# Editing a nanobody against a putative Ixodes microplusin

The target is a putative microplusin from Ixodes: MKALLFTMTALLLCYSSVSLDYCELEYPDLHKWAVCVGLHSSVNLRTRILEVGKTLSCRNFLCTFGKFCLEGSPDMVLPVHFTAERIAELVTLWKECNLGN

The starting nanobody, numbered sequentially rather than by an antibody scheme, is: QVQLQESGGGLVQPGGSLRLSCAASGSNFIPYDVGWYRQAPGKQREQVATIKASGRTKYADSVKGRFTISRDNAKNTVYLQMNSLKPEDTAVYYCNALVITDSESGSDSWGQGTQVTVSS

Structure prediction before any mutation:
Amino acid sequence: MKALLFTMTALLLCYSSVSLDYCELEYPDLHKWAVCVGLHSSVNLRTRILEVGKTLSCRNFLCTFGKFCLEGSPDMVLPVHFTAERIAELVTLWKECNLGN
Amino acid sequence: QVQLQESGGGLVQPGGSLRLSCAASGSNFIPYDVGWYRQAPGKQREQVATIKASGRTKYADSVKGRFTISRDNAKNTVYLQMNSLKPEDTAVYYCNALVITDSESGSDSWGQGTQVTVSS
Repeated sequence: MKALLFTMTALLLCYSSVSLDYCELEYPDLHKWAVCVGLHSSVNLRTRILEVGKTLSCRNFLCTFGKFCLEGSPDMVLPVHFTAERIAELVTLWKECNLGN
Repeated sequence: QVQLQESGGGLVQPGGSLRLSCAASGSNFIPYDVGWYRQAPGKQREQVATIKASGRTKYADSVKGRFTISRDNAKNTVYLQMNSLKPEDTAVYYCNALVITDSESGSDSWGQGTQVTVSS
């Protein structure tokens, strides 16, 4: 009983660590978030987003994040492309960009 | 330069079913929000169902439980399964997509429409 409860709790915490869901945004807010990420991301994160975007034939972050939404939910797609450190920065930007709270 | 083509309309008896398709074509685009709308003669166009890139759906109250919207992202195609059709479902059905491209912000794109007629 306790082991099962602990396992469920650990799964919930792991799941919530990739809790930004930009794919649920209405288009104007998705656009705002993509712009905000472009303006405020670190060089490390921005460079990686551009690298991934090139493989997707995207010229801007809106295209890149839009194509991620076609691949699947952010919690499934972001770990494919980004390290945990980069995802943590994206989570910080999600909060700081003040989108449709 | 994204084009939407609806298909699957036709004449059907009450209680029957139809499946509409909306195929999007073009280069390097994202159909972000896609929806089905309908317009009967003399009436305003109304939303029937929408589906986000995420797969989240919404339905008009008049079609809940009878219509199902779905999407196939690999084919850039959105479907509307219409069951238990009623005469009041008679309308031209239009597909609309908010489309993102690599060079432009998103813009609405509309198909030409497909006629659905439900009559005994």

Every structure and outcome here comes from computational prediction, not from an assay.

## I30Y/T101F

How does I30Y/T101F bind compared with the starting design? It is predicted to bind far more weakly. The binder's Ile30 nestles against target Cys63, Gly66, Lys67 and Leu70, while its Thr101 only grazes the target. The variant cannot be placed reliably. Tyrosine may crowd the isoleucine's site, but either edit could be responsible.

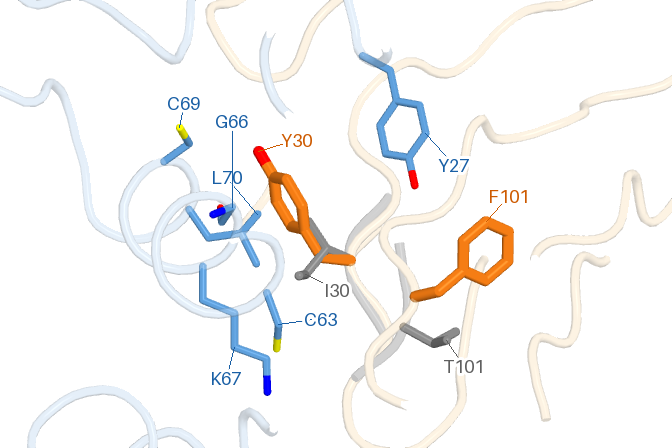
I30Y/T101F near target Cys63, Gly66, Lys67 and Leu70, with old side chains gray, new ones orange and target residues blue. Each close-up shows one of several predicted models, with close polar atoms joined by dashes; the text counts only contacts that most of the models share.

## Y32F

Does Y32F improve or spoil binding? It spoils predicted binding badly. The binder's Tyr32 hydrogen-bonds to the backbone of target Tyr22, Cys23 and Leu25 and rests against Tyr27 and Leu30. Phenylalanine lacks only the hydroxyl, yet no convincing complex forms, suggesting that those bonds anchor the binder.

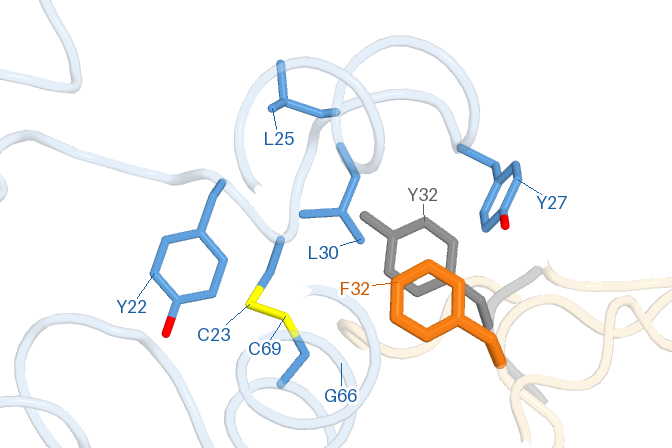
Y32F among target Tyr22, Cys23, Leu25, Tyr27 and Leu30.

## R56N

What happens to affinity with R56N? Computed affinity holds about steady, and the edit is not kept. The binder's Arg56 lies against target Glu24 and forms a salt bridge with it. Asparagine offers a hydrogen bond instead, apparently a fair exchange.

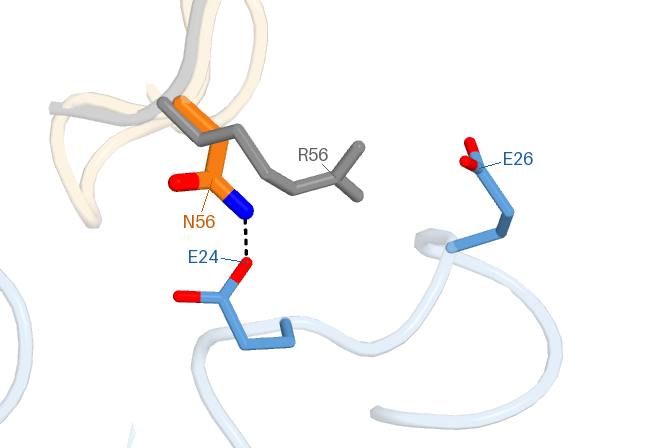
R56N beside target Glu24 and Glu26.

## S105G

How does S105G alter the interaction? The modelled interaction is enhanced, making this the running best. The binder's Ser105, in CDR3, brushes target Tyr27, and glycine brushes both Tyr27 and Leu62. Such faint contacts explain little, but glycine's backbone freedom may let the loop settle more comfortably.

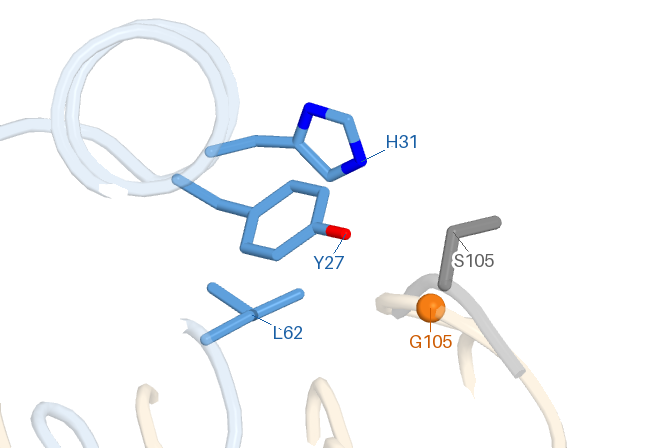
S105G near target Tyr27, His31 and Leu62.

## R56N/I100V

Should we expect R56N/I100V to improve the binder? No, expect a steep decline, with no dependable binding geometry. In the running best, Arg56 forms salt bridges with target Glu24 and Glu26, and binder Ile100 presses against target Tyr27 and Leu62. Since R56N was tolerated earlier, suspicion falls on valine's shorter hydrophobic reach, though this variant does not isolate it.

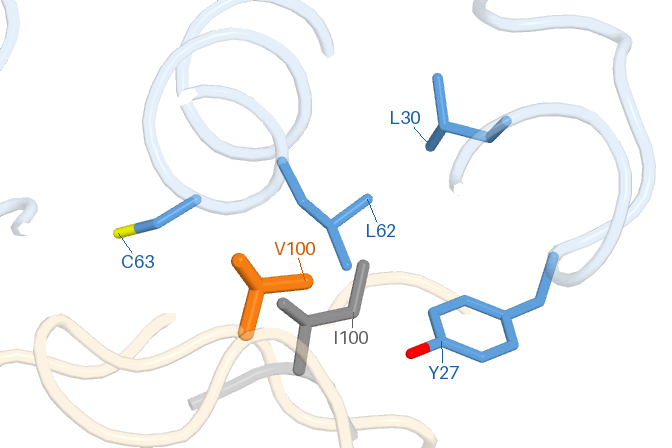
The I100V edit near target Tyr27 and Leu62.

## D102M/G105M

How does D102M/G105M bind compared with the running best? Far more weakly, the prediction says, and its placement is uncertain. Methionine cannot reproduce the salt bridge from binder Asp102 to target Arg59, and at binder position 105 it adds bulk where glycine only skims the target. Either change could do the damage.

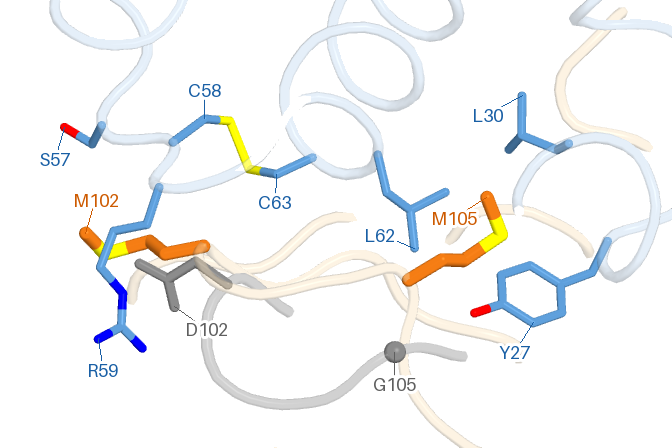
D102M/G105M laid onto the earlier design's pose, near target Tyr27, Arg59 and Leu62.

## Y32S

Does Y32S help or harm binding? It is predicted to harm it severely, and no reliable complex emerges. Serine has a hydroxyl, but is probably too short to reach the target backbone as the binder's Tyr32 does. It also has no ring to lay against target Tyr27 and Leu30.

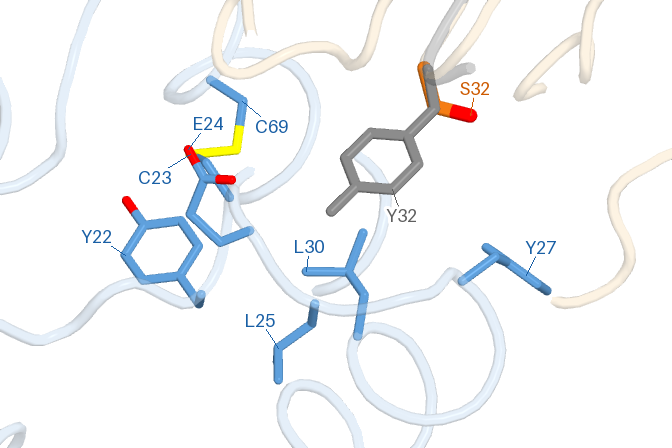
Y32S laid onto the earlier design's pose, near target Tyr22, Cys23, Leu25 and Tyr27.

## G105A

What does G105A do to affinity? Predicted affinity falls sharply. Alanine keeps a faint contact with target Tyr27 and loses the one with Leu62, while binder Glu104 gains contact with target Asn60. These small shifts hardly account for the drop, which fits the idea that the loop benefits from glycine's flexibility.

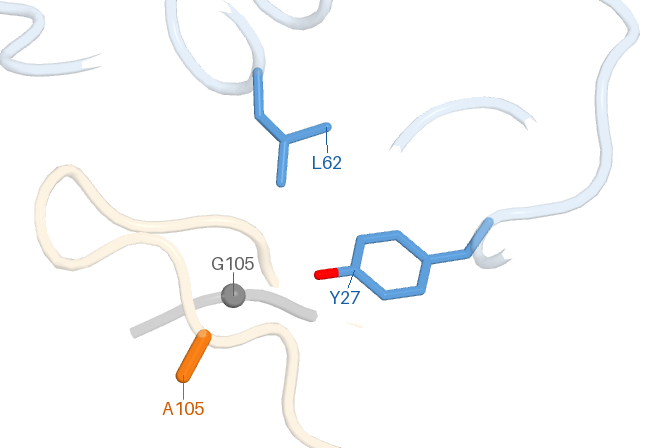
G105A beside target Tyr27 and Leu62.

## S54Y/L98F

How does S54Y/L98F change the interaction? The computed interaction is greatly diminished, leaving no trustworthy arrangement. In the running best, Ser54 touches target Cys23 and hydrogen-bonds to Glu24, while binder Leu98 leans on target Tyr27. Either aromatic replacement might be too large for its site.

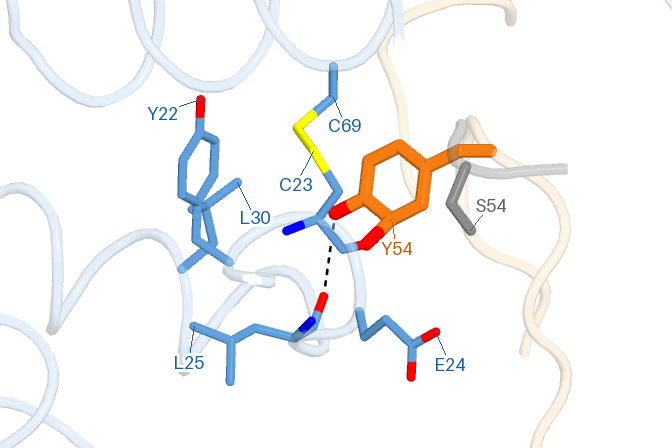
The S54Y edit near target Cys23 and Glu24.

## A53V/R56S

Should we expect a better binder from A53V/R56S? Yes, improvement is expected, and both edits join S105G in the running best. Binder Ala53 scarcely reaches target Cys69 and Leu70, whereas valine sits against Cys69. Binder Ser56 trades arginine's two salt bridges for a hydrogen bond to target Glu24.

That glutamate also gains a hydrogen bond to its backbone from binder Lys52, and packing from binder Ser54. CDR2 seems to fit more closely, though this variant alone cannot divide the credit.

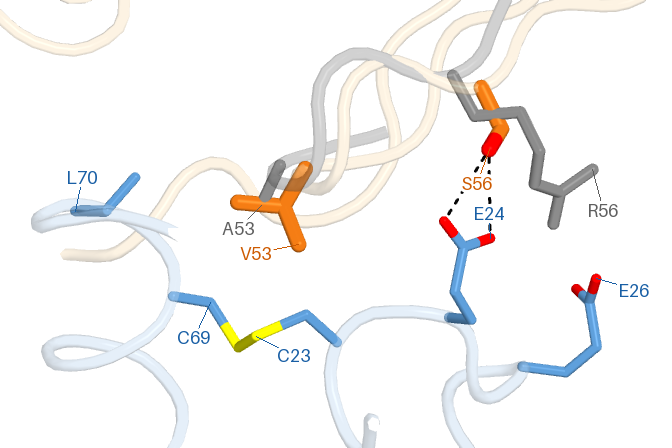
A53V/R56S near target Glu24, Glu26, Cys69 and Leu70.

## S56A/G105A

How does S56A/G105A compare with the running best? It is modelled to bind much more weakly. Binder Ala56 cannot keep serine's hydrogen bond to target Glu24, and binder Ala105 makes only glancing contacts. The binder also loses Lys52's bond to target Glu24 and Asp102's packing against target Cys63. G105A was costly alone, so the share due to S56A is unclear.

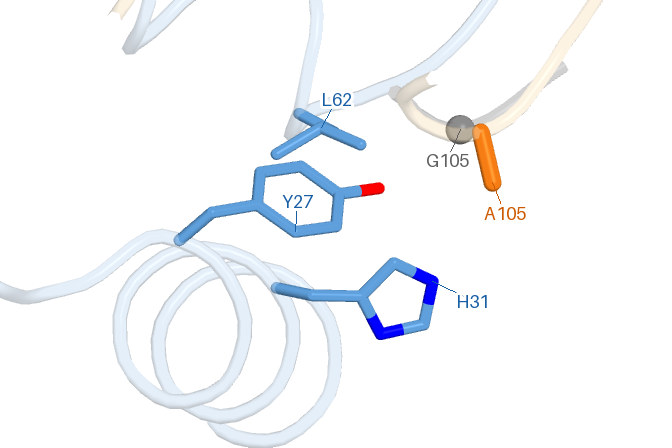
The G105A edit near target Tyr27, His31 and Leu62.

## G106Y

Does G106Y tend to improve or spoil binding? In the prediction, it spoils it badly. Binder Gly106 makes a backbone hydrogen bond with target Tyr27, which tyrosine replaces with packing. Binder Val53 gains contact with target Leu70, but Lys52 and Asp102 of the binder lose the same contacts as in the previous variant. Accommodating the ring may shift the whole binder.

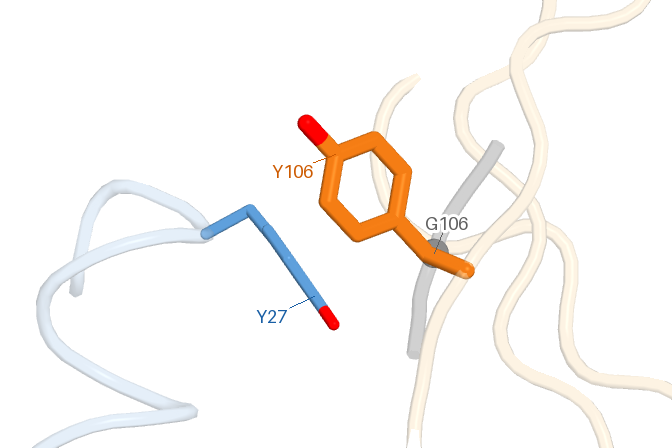
G106Y beside target Tyr27.

## N28D/D102E

What happens to affinity with N28D/D102E? Computed affinity falls. Binder Asn28 hydrogen-bonds to target Lys67 and the backbone of Ser57, whereas aspartate makes only a salt bridge with Lys67. Binder Glu102 stays in contact with target Asn60 and Cys63 and adds a bond to the Arg59 backbone. Losing asparagine's hydrogen-bond donor may outweigh the gains, but the edits are not separated.

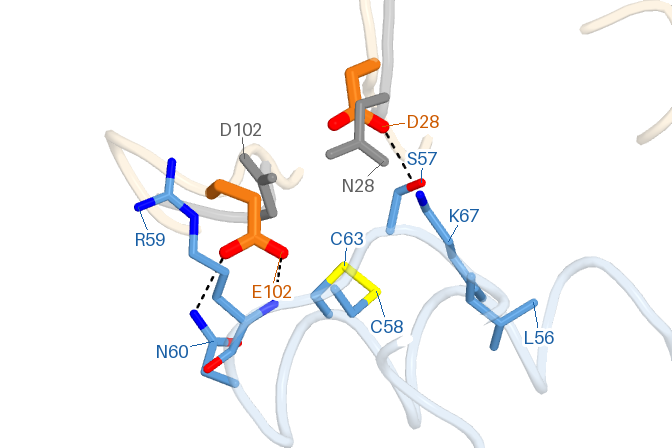
N28D/D102E near target Ser57, Arg59, Asn60 and Lys67.

## S56T

How does S56T affect the interaction? It leaves the predicted interaction essentially unaltered, so serine stays. Both side chains hydrogen-bond to target Glu24, and threonine's extra methyl group appears to matter little.

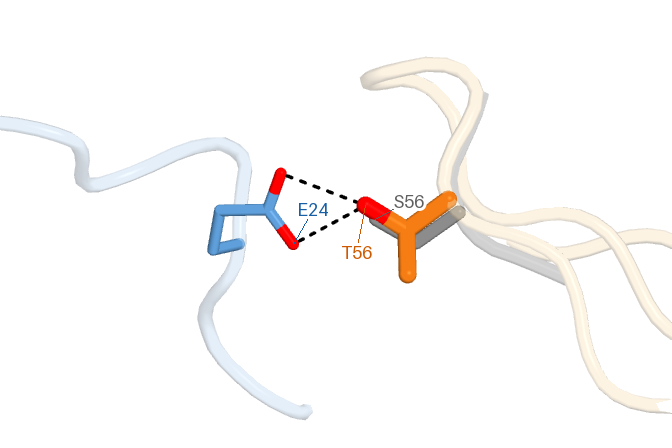
S56T beside target Glu24.

## V53A

Would V53A improve the binder? No, expect a decline. Restoring alanine loosens the contact with target Cys69. Target Glu24 loses its bond from binder Lys52 and its packing with binder Ser54, although binder Tyr32 regains a bond to target Cys23. This reversal isolates a benefit from valine, probably through better hydrophobic filling.

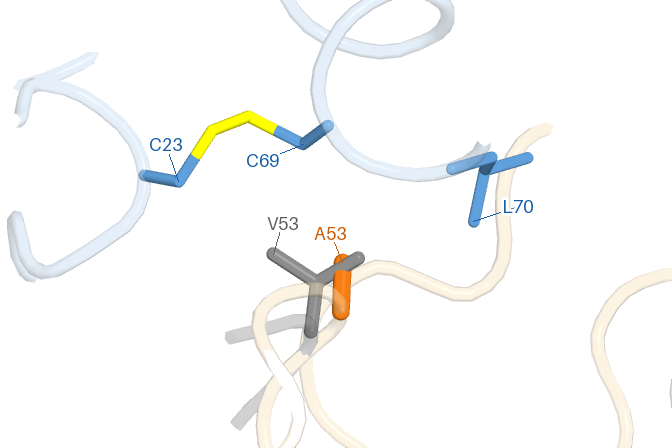
V53A near target Cys23, Cys69 and Leu70.

## Y32V/G106A

How does Y32V/G106A bind relative to the running best? It is predicted to bind far more weakly, with no credible docking position. Valine removes the ring and hydroxyl of binder Tyr32, while alanine may disturb binder Gly106's backbone bond with target Tyr27. Earlier losses at position 32 suggest that the first edit could suffice.

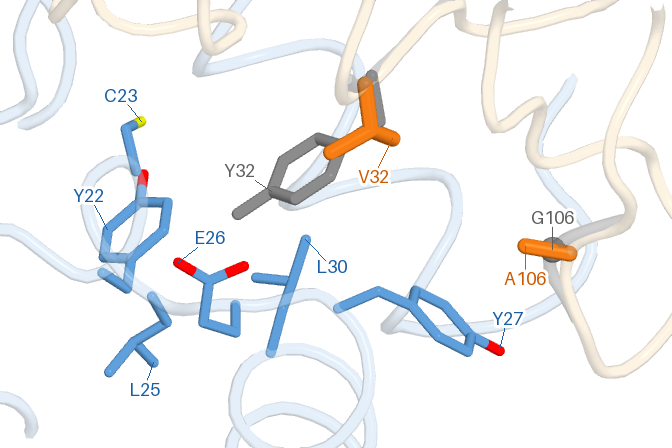
Y32V/G106A near target Tyr22, Leu25, Tyr27 and Leu30.

## S54Y

Does S54Y alone improve or spoil binding? It greatly weakens predicted binding. Binder Ser54 fits against target Cys23 and Glu24 and hydrogen-bonds to the latter. Tyrosine instead reaches target Gly72 and Ser73, bonding to Ser73, and binder Tyr32 recovers its bond to target Cys23. These gains apparently cannot replace serine's close fit.

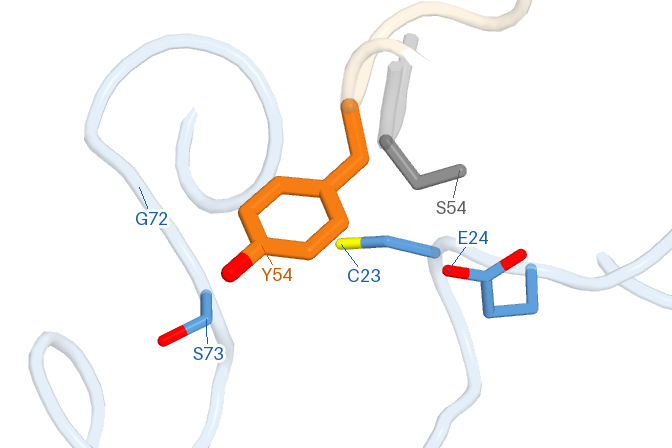
S54Y with target Cys23, Glu24, Gly72 and Ser73.

## What this target wants from a binder

The best design overall carries A53V/R56S/S105G: QVQLQESGGGLVQPGGSLRLSCAASGSNFIPYDVGWYRQAPGKQREQVATIKVSGSTKYADSVKGRFTISRDNAKNTVYLQMNSLKPEDTAVYYCNALVITDSEGGSDSWGQGTQVTVSS

It is predicted to bind far better than the start, with moderate confidence in the modelled interface.

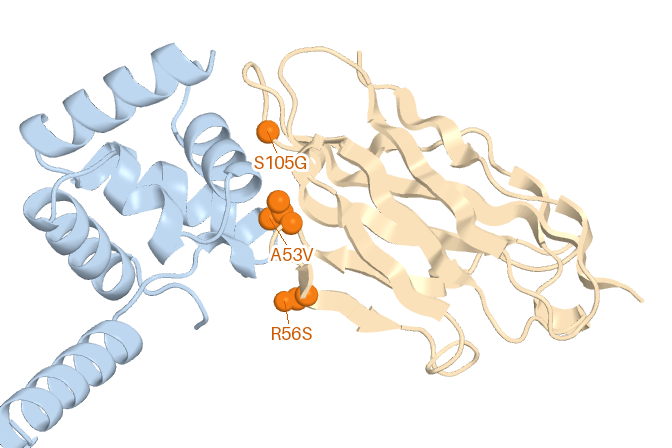
The final complex, with the target pale blue, the binder pale orange and side chains that differ from the start as orange spheres.

In the binder's CDR1, the predictions favor Tyr32, with its ring against target Tyr27 and Leu30 and its hydroxyl bonded to the target backbone. Binder Ile30, Leu98 and Ile100 supply aliphatic packing against the target's helices, while binder Asn28 and Asp102 add polar contacts. These five were edited only in pairs, so their individual requirements are less certain.

In CDR2, the predictions favor a compact hydrophobic valine at 53 against target Cys69, and small polar residues at 54 and 56 that bond to target Glu24. Binder position 56 is forgiving and needs no positive charge. In CDR3, they favor glycine at 105 and 106, probably for loop shape and a close backbone approach.

The changes to avoid are replacing Tyr32, shrinking Val53 and adding bulk at binder positions 54, 105 or 106. Even when a larger side chain finds new contacts at those three sites, the predictions prefer the small one.